The target was the autoproteolytic subunit of translesion error-prone DNA polymerase V from a Dadabacteria bacterium.

Target sequence: MRVSEIGVLDPSYNISLPLAKVRIPCGTGFPSPADDYLEERLDLNKLLIKHPAATYYARAEGDSMTGAGIFPGDILIVDKAIDEIRDRVIVAWLNGEFLVKRYYIDNRLGKVYLVSENPKYYPQEITPEMDFMIWGVVTYNIHKL

Starting antibody Fv: VH: EVQLQESGPSLVKPSQTLSLTCSVTGDLLTHEPWSWIRKFPGNKLEYMGYIRNKTKAFYHPSLKSRISITRDTSKNQHYLQLSSVTTEDTATYYCANYNLKYWGEGTLVTVSA VL: DIVLTQSPATLSVTPGDSVSLSCRASQSVGTELHWYQQKSHESPRLLIKYVDILRSGIPSRFSGSGSGTDFTLSINSVETEDFGMYFCQQSLSRLFTFGGGTKLEIK

The predicted pose of the binder on its target:
Amino acid sequence: MRVSEIGVLDPSYNISLPLAKVRIPCGTGFPSPADDYLEERLDLNKLLIKHPAATYYARAEGDSMTGAGIFPGDILIVDKAIDEIRDRVIVAWLNGEFLVKRYYIDNRLGKVYLVSENPKYYPQEITPEMDFMIWGVVTYNIHKL
Amino acid sequence: EVQLQESGPSLVKPSQTLSLTCSVTGDLLTHEPWSWIRKFPGNKLEYMGYIRNKTKAFYHPSLKSRISITRDTSKNQHYLQLSSVTTEDTATYYCANYNLKYWGEGTLVTVSA
Amino acid sequence: DIVLTQSPATLSVTPGDSVSLSCRASQSVGTELHWYQQKSHESPRLLIKYVDILRSGIPSRFSGSGSGTDFTLSINSVETEDFGMYFCQQSLSRLFTFGGGTKLEIK
């Protein structure tokens, strides 16, 4: 999965949204209007942006991560300040391209792989000859229905 | 836990080549860049450069004619060579990863006749 | 080269005092500014990355602020273990540069 766009977030723009604290059953009506259950407020910037100084957005392209719930055109929230990258979905630079993959270390073999979350694609072993750098960790995706 | 350890001679004569080894243990040798930094007497830190892969290195412009950083991934080691040293190259030399989160213990190299 | 100027050069305090250390950049570095502590006979230790993000395990008495060219490291209620050298470092350029350091010493 490739990245078609990278940009900065504006955490200074705050919008508090009502949060319903009740389970909304699928396929049935409400027992009462949803506004009767709104007890909290949610600011999506505060939810999505843990490290404002190090958080960016990226737009996903292609289908190699659909098994992780990431689809073409999704907006990814990317945090450069996260150091724990093992088994995380990352944005990486590899041989001239920004890619979205899962970072996997095979400790037994001492090898690093960029893994797709789609059975159509094979893992990419990262070798010392490759131009590779981890850019950031994907924490959320925003998928338009 | 990632651990880094510098090794090499502590005394080098002027005009010789300073050669240091950084050994990495406790995790896989990552494919991120690995760095060399030195601290002069008087607490001045200088970033010397990094090695990103076998052929991709970046060097401080003032050192470019004298410095070589190389790596051997099979040994989890990377190497610093600084040629034509003078007494002004006396410093404590550190290896580190690219984002400077992990540092070696440092090794003092004195350049003296 | 992006020059980082730290002030003061030396700061003498009593444990329990609160202090602020300044780092000024010769050009904007955005939020690519990091802080290190170095005690005698030890390697530099990353304290704060990206202006205000504490490294895991760093006490909450440390905090960072600023953006662009003016940055501050604050230590609320200095403890005896905090004495040593403090350096800022920028990563906007791949030629990383460090400030000249501030020595925090016991009064």
């Amino acid at each position: 999965m490739r990245v078609s766009e990278i940009g900065v977030l504006d955490p200074s723009y705050n919008i508090s949204l009502p949060l319903a604290k009740v389970r909304i059953p699928c396929g049935t009506g409400f027992p009462s209007p949803a506004d009767d259950y709104l007890e909290e407020r949610l600011d999506l910037n505060k939810l999505l942006i843990k490290h404002p100084a190090a958080t960016y957005y990226a737009r996903a392209e292609g289908d190699s991560m659909t098994g992780a719930g990431i689809f073409p055109g999704d907006i990814l929230i990317v945090d450069k300040a996260i150091d724990e990258i093992r088994d995380r979905v990352i944005v990486a630079w590899l041989n001239g391209e920004f890619l979205v993959k899962r970072y996997y270390i095979d400790n037994r073999l001492g090898k690093v792989y960029l893994v797709s979350e789609n059975p159509k694609y094979y893992p990419q072993e990262i070798t010392p000859e490759m131009d590779f750098m981890i850019w950031g960790v994907v924490t959320y995706n925003i998928h338009k229905l | 836990e990632v651990q880094l350890q510098e090794s090499g001679p502590s005394l080098v004569k002027p005009s010789q080549t300073l050669s240091l080894t950084c050994s990495v243990t406790g995790d896989l040798l990552t494919h991120e860049p690995w760095s060399w930094i030195r601290k002069f007497p008087g607490n001045k830190l200088e970033y010397m450069g990094y090695i990103r892969n076998k052929t991709k290195a970046f060097y401080h412009p003032s050192l470019k004619s004298r410095i070589s950083i190389t790596r051997d991934t099979s040994k989890n080691q990377h190497y610093l060579q600084l040629s034509s040293v003078t007494t002004e190259d006396t410093a404590t030399y550190y290896c580190a990863n690219y984002n400077l989160k992990y540092w070696g213990e440092g090794t003092l190299v004195t350049v003296s006749a | 080269d992006i020059v980082l100027t730290q002030s003061p050069a030396t700061l003498s305090v009593t444990p329990g005092d609160s202090v602020s250390l300044s780092c000024r950049a010769s050009q904007s570095v955005g939020t690519e500014l990091h802080w290190y502590q170095q005690k005698s006979h030890e390697s530099p230790r990353l304290l704060i990355k990206y202006v205000d993000i504490l490294r895991s395990g760093i006490p909450s008495r440390f905090s960072g602020s600023g953006s662009g060219t003016d940055f501050t490291l604050s230590i609320n209620s200095v403890e005896t273990e905090d004495f040593g050298m403090y350096f800022c470092q920028q990563s906007l350029s791949r030629l990383f540069t460090f400030g000249g350091g501030t020595k925090l010493e016991i009064k």

Residues were numbered sequentially along each chain, without an antibody numbering scheme. All structures were modeled, and every effect on binding is a prediction from those models rather than a measurement.

The site spanned strands and loops of the target. The heavy-chain CDRs lay mainly against target G110, V112 and the stretch from I126 to M133, while the light chain met target H51, A53, A54, K80 and A81. Both chains reached target D83. Each trial was made on, and compared with, the best design so far, termed the incumbent.

In the first trial, heavy-chain T30I+N53S raised predicted binding. Position 30 had no stable target contact with either residue. In CDR-H2, N53 had hydrogen-bonded to the backbone of target M130, whereas the shorter serine only grazed target P128 through D131. Heavy-chain R52 and K56 gained packing against target D131, and heavy-chain D27 lost its salt bridge to target R86. The smaller residue may have let the loop settle closer, although neither mutation was isolated. Both were carried forward.

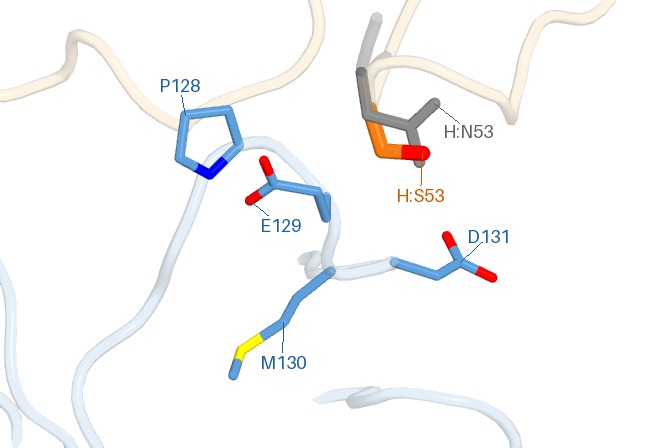
Heavy-chain N53S beside target P128 through D131, with the old side chain in gray, the new one in orange and target residues in blue. Each close-up shows one of several predicted models, with close polar atoms joined by dashes; a bond that most other predictions lack is treated as absent in the text.

Introduced into this incumbent, heavy-chain K56R + light-chain I53Q was a large setback for predicted binding. K56, in CDR-H2, had rested against target D131, and I53, in CDR-L2, against target H51. The variant could not be placed reliably on the target, so the cost of a bulkier cation could not be separated from that of replacing a hydrophobic side chain with an amide. The pair was discarded.

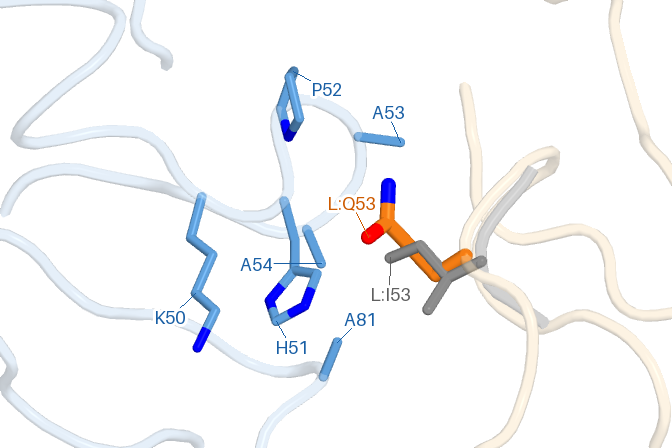
Light-chain I53Q with target K50 through A54 and A81.

Introducing light-chain Y50V sharply decreased predicted affinity. This CDR-L2 tyrosine had covered target A53, A54, K80 and A81, and no dependable binding mode emerged with valine. Alanine methyl groups and a lysine's aliphatic stem suit a broad ring, and the short, branched valine probably could not span them. Tyrosine was retained.

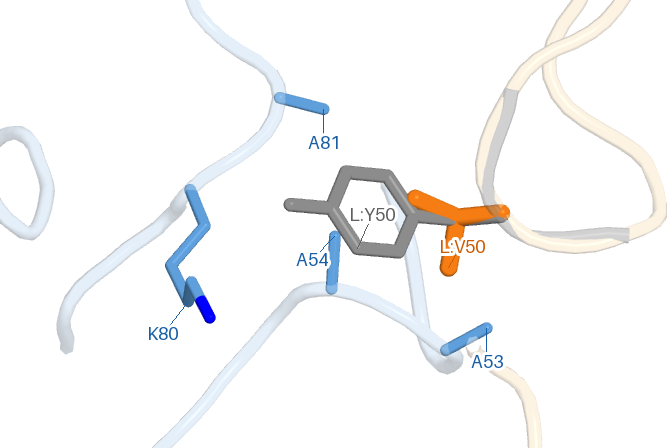
Light-chain Y50V with target A53, A54, K80 and A81.

In the next trial, heavy-chain H31S raised predicted binding. The CDR-H1 histidine had lain against target V112 and I126, while serine merely brushed target Y103, F132 and I134. The gains appeared nearby, where heavy-chain L28 met target G110 and heavy-chain I30 now reached target I126 and T127. Removing the ring apparently let these aliphatic neighbors approach the target. The variant became the incumbent.

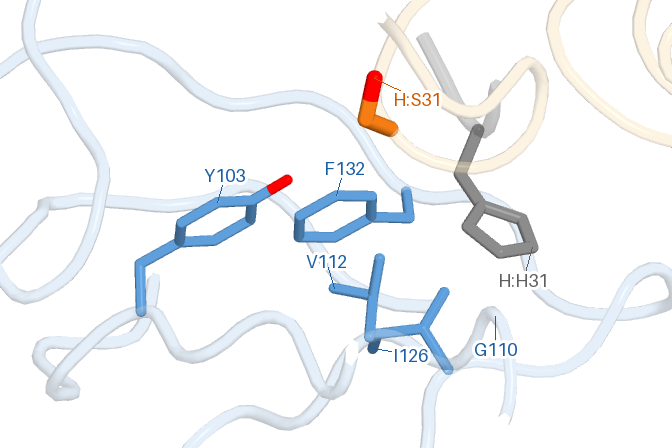
Heavy-chain H31S with target Y103, G110, V112, I126 and F132.

Introduced together, heavy-chain S31W+S53R was a severe setback for modeled binding. Both serines had sat at the edge of contact, S31 near target Y103, F132 and I134, and S53 near target P128 through D131. With the large replacements, the model found no convincing arrangement of the complex. Crowding at either position was a plausible cause, and both serines stayed.

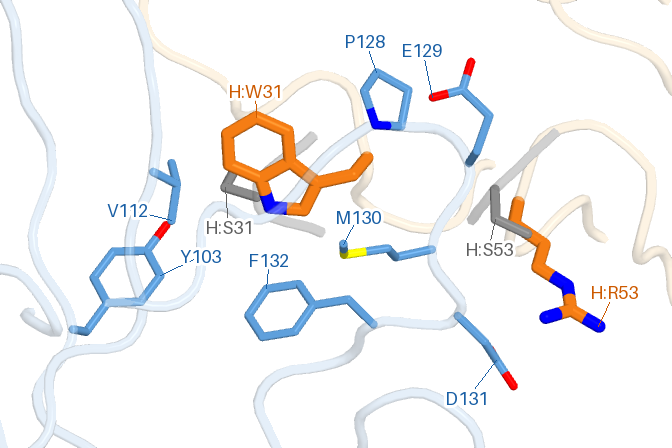
Heavy-chain S31W+S53R with target Y103, V112 and P128 through F132.

Introducing heavy-chain S53H alone decreased predicted affinity. Unlike serine, histidine hydrogen-bonded to the backbone of target E129 and pressed against target E129, M130 and D131, but heavy-chain I30 lost its contact with target T127. A larger side chain here seemed to gain local contacts at the expense of the neighboring loop's fit. The mutation was dropped.

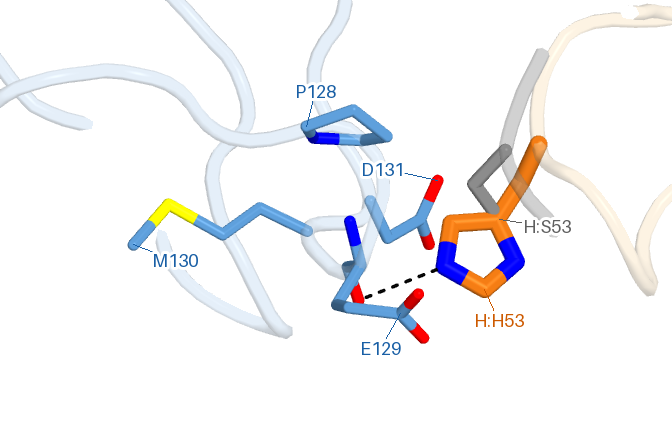
Heavy-chain S53H with target P128 through D131.

In the following trial, light-chain K49S kept predicted binding about steady. This framework lysine had touched target A81, hydrogen-bonded to its backbone and formed a salt bridge with target D83. Serine did none of this, but light-chain R55 took over both polar interactions. The substitute cation probably accounted for the tolerance. The incumbent, with K49, was kept.

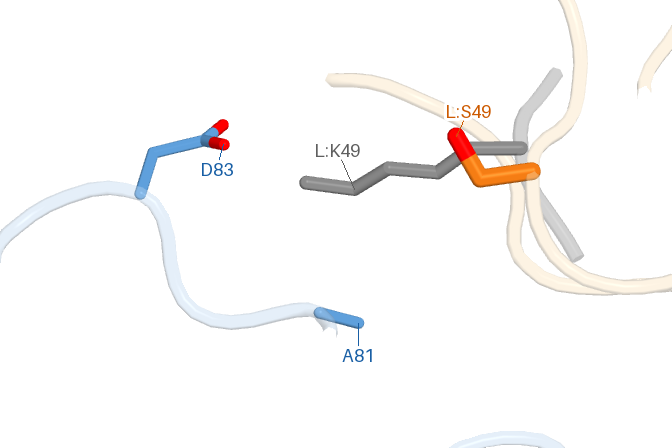
Light-chain K49S with target A81 and D83.

Introduced into the incumbent, heavy-chain P33T + light-chain Y50F was a major setback for predicted binding. P33, in CDR-H1, had contacted target M133, and Y50 had covered the target's alanine-rich patch around K80. The position of the variant on the target was uncertain. Threonine removed proline's backbone constraint and phenylalanine removed the tyrosine hydroxyl, and either loss could have mattered. Neither mutation was kept.

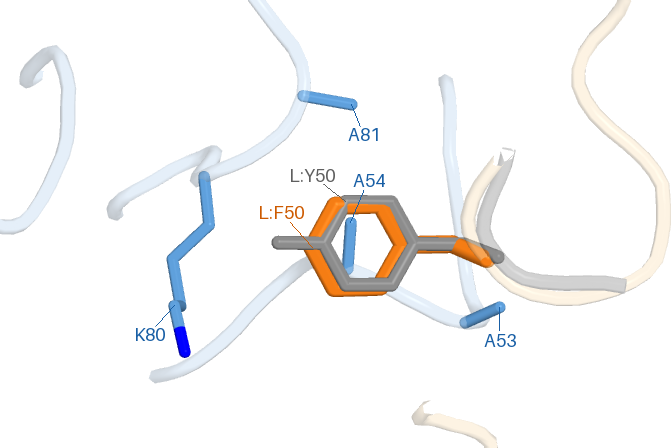
Light-chain Y50F with target A53, A54, K80 and A81.

Introducing light-chain K49S+Y50L greatly decreased predicted affinity. The pair replaced the lysine that engaged target A81 and D83 and the adjacent ring over target A53, A54, K80 and A81, and no trustworthy complex resulted. Because K49S alone had been neutral, Y50L was the likelier cause. As with valine, hydrophobicity without a flat ring appeared insufficient, and the pair was rejected.

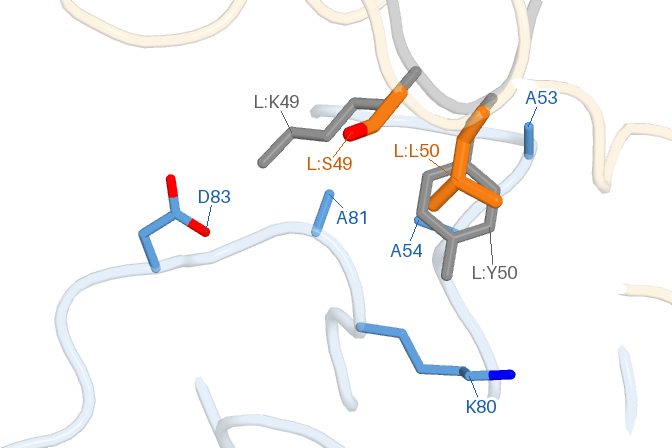
Light-chain K49S+Y50L with target A53, A54, K80, A81 and D83.

In the next trial, heavy-chain R52V + light-chain I53Q lowered predicted binding. The CDR-H2 arginine had formed a salt bridge with target D131 and lain against target M133. Valine only contacted D131, and the salt bridge passed to heavy-chain K56. Light-chain Q53 stayed against target H51 and added a hydrogen bond to it. Losing arginine's combination of charge and reach was a reasonable explanation, but the glutamine could not be excluded. The incumbent was unchanged.

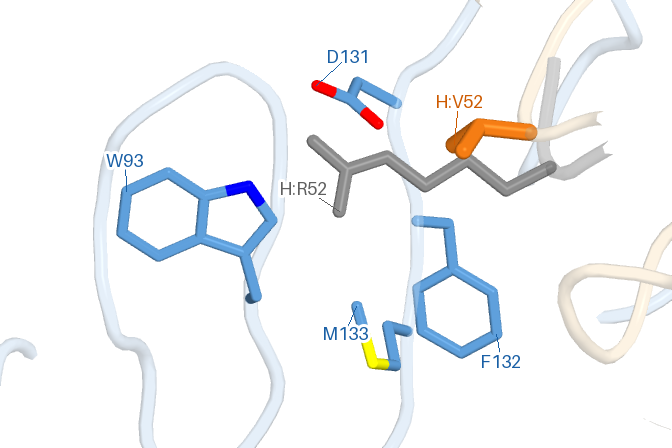
Heavy-chain R52V with target W93, D131, F132 and M133.

Introduced into the same incumbent, heavy-chain E32Q+K54N was an improvement for predicted binding. Position 32, in CDR-H1, had no persistent target contact before or after. In CDR-H2, N54 preserved the packing and backbone-to-backbone hydrogen bond that K54 had made with target P128, but gave up the salt bridge to target E129. The contacts did not explain the gain, although removing a carboxylate near an acidic target loop may have helped. Both mutations were carried forward.

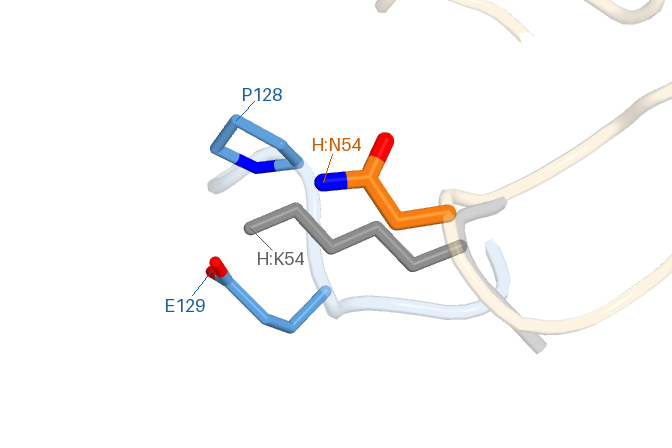
Heavy-chain K54N with target P128 and E129.

Introducing heavy-chain I30F + light-chain T31R markedly decreased predicted affinity. Phenylalanine kept the contacts of I30 with target V112 and P128 and also touched target I126, but heavy-chain R52 lost contact with target M133. In CDR-L1, arginine remained against target A53 without the hydrogen bond that threonine had made to its backbone. The lost bond or a shift forced by either larger residue could have been responsible. Both mutations were discarded.

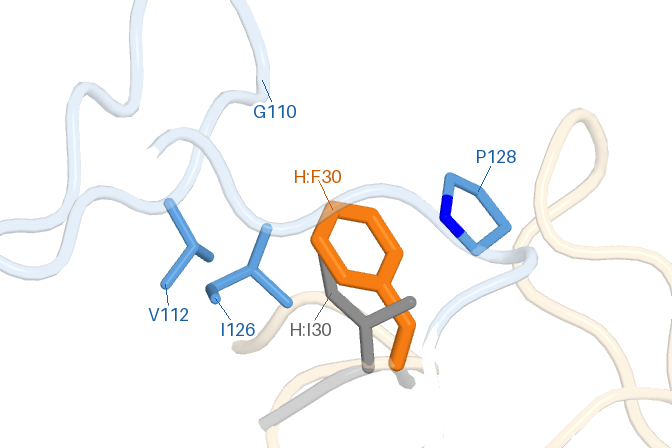
Heavy-chain I30F with target G110, V112, I126 and P128, the old binder being superimposed on the new pose.

In the following trial, heavy-chain P33V lowered predicted binding substantially. Valine contacted target M133 just as proline had, so the contacts offered no explanation. Together with the earlier pair containing P33T, the result suggested that proline's constrained backbone helped to shape CDR-H1. Proline was retained.

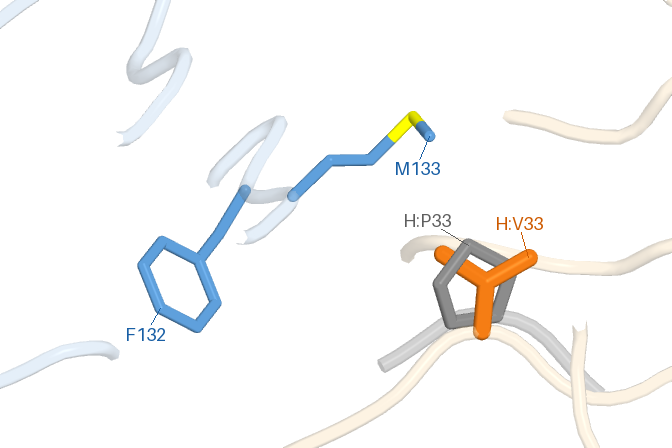
Heavy-chain P33V with target F132 and M133.

Introduced together, heavy-chain Y98W + light-chain Y50F was a setback for modeled binding. In CDR-H3, tryptophan lay against target M133 as tyrosine had. Light-chain F50 kept the contacts with target A54, K80 and A81 and also touched target A53. A ring without the hydroxyl could therefore occupy this patch, but the contacts did not show why the variant fared worse or which mutation was responsible. Both tyrosines stayed.

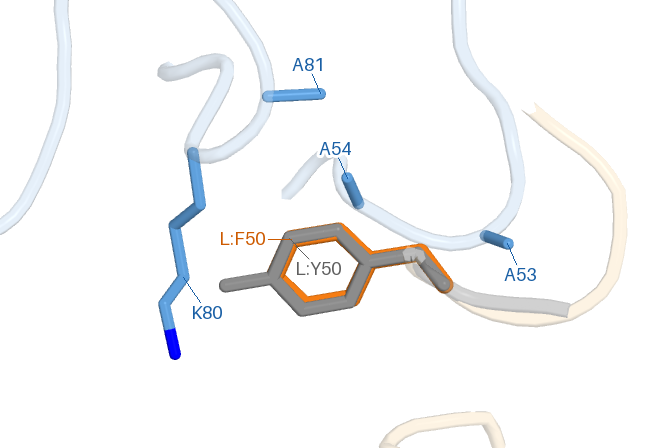
Light-chain Y50F against target A53, A54, K80 and A81.

Introducing heavy-chain F58I + light-chain L92N increased predicted affinity. Neither position, in CDR-H2 and CDR-L3 respectively, made lasting contact with the target before or after, and heavy-chain K56 lost its packing against target D131. The benefit was presumably indirect, perhaps through loop conformation, and could not be assigned to either mutation. This variant became the incumbent.

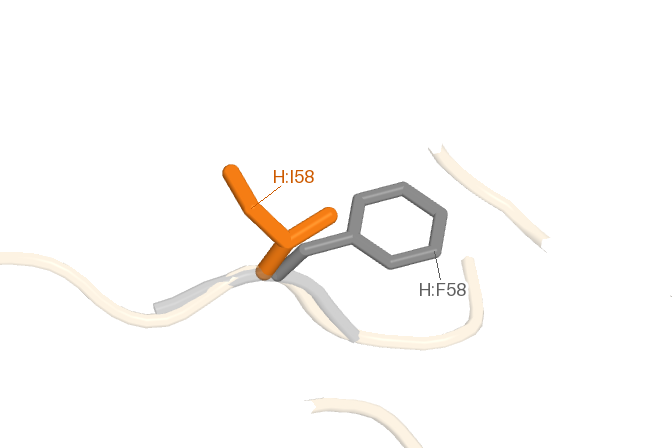
Heavy-chain F58I, with no target residue close enough to be drawn.

In the next trial, heavy-chain S31H+N54E lowered predicted binding steeply. The restored histidine pressed against target Y103, which serine had only skimmed, and heavy-chain L28 lost contact with target K111. Glutamate kept the packing and backbone hydrogen bond with target P128 but placed a negative charge near target E129. Renewed crowding at position 31 would agree with the earlier trials, and charge repulsion may have added to it. The pair was rejected.

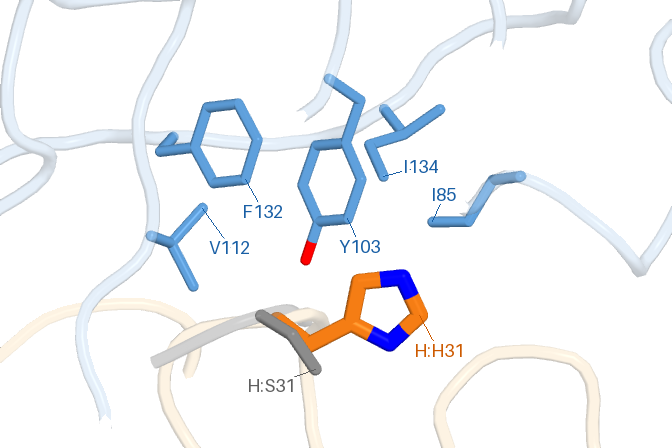
Heavy-chain S31H with target I85, Y103, V112, F132 and I134.

Introduced into the incumbent, light-chain D52N+R55Q was an essentially neutral change for predicted binding. Both CDR-L2 positions were peripheral. Residue 52 grazed target A53 in either form, and Q55 brushed target D83, whereas R55 had made no consistent contact. With light-chain K49 present, the charge of R55 was apparently dispensable. The mutations were not adopted.

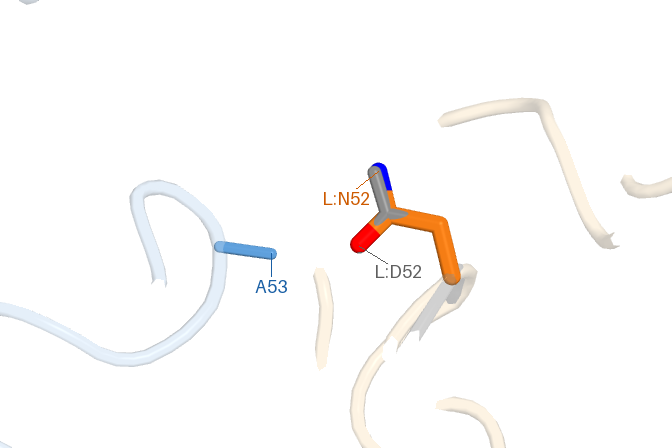
Light-chain D52N with target A53.

The best design overall carried heavy-chain T30I+H31S+E32Q+N53S+K54N+F58I and light-chain L92N. Its predicted binding was far better than that of the starting design, and its interface was modeled with confidence.

Final sequence: VH: EVQLQESGPSLVKPSQTLSLTCSVTGDLLISQPWSWIRKFPGNKLEYMGYIRSNTKAIYHPSLKSRISITRDTSKNQHYLQLSSVTTEDTATYYCANYNLKYWGEGTLVTVSA VL: DIVLTQSPATLSVTPGDSVSLSCRASQSVGTELHWYQQKSHESPRLLIKYVDILRSGIPSRFSGSGSGTDFTLSINSVETEDFGMYFCQQSNSRLFTFGGGTKLEIK

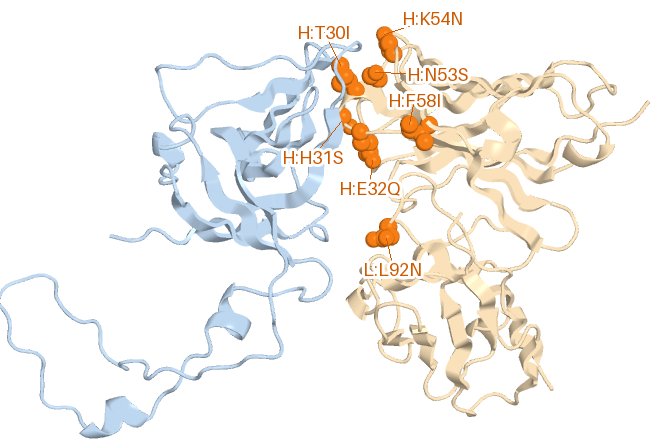
The final complex, with the target in pale blue, the binder in pale orange and side chains that differ from the start as orange spheres.

On the heavy-chain side, the predictions favored aliphatic residues in CDR-H1, with L28 against target G110 and K111, and I30 against target V112 and I126 through P128. They favored small side chains at heavy-chain 31 and 53, where serine seemed to leave room for that fit. Target M133 was met by heavy-chain P33, Y98 and the long, cationic R52, which also paired with target D131. Target P128 was held by packing from heavy-chain N54 and T73 and by hydrogen bonds to its backbone from heavy-chain N54 and R71. A salt bridge to target E129 appeared unnecessary.

On the light-chain side, the predictions favored tyrosine at position 50 over target A53, A54, K80 and A81. It was accompanied by light-chain T31 hydrogen-bonding to the backbone of target A53, light-chain E32 pairing with target K80, and light-chain I53 against target H51. Target D83 was served by cations, heavy-chain K101 and light-chain K49, with light-chain R55 able to stand in for the latter.

The changes most consistently disfavored in the models were bulk at heavy-chain 31 or 53, loss of proline at heavy-chain 33, and an aliphatic residue at light-chain 50. Enlarging heavy-chain 30 or light-chain 31, shortening heavy-chain R52 and placing an acid at heavy-chain 54 also warranted caution, although each was tested only within a pair.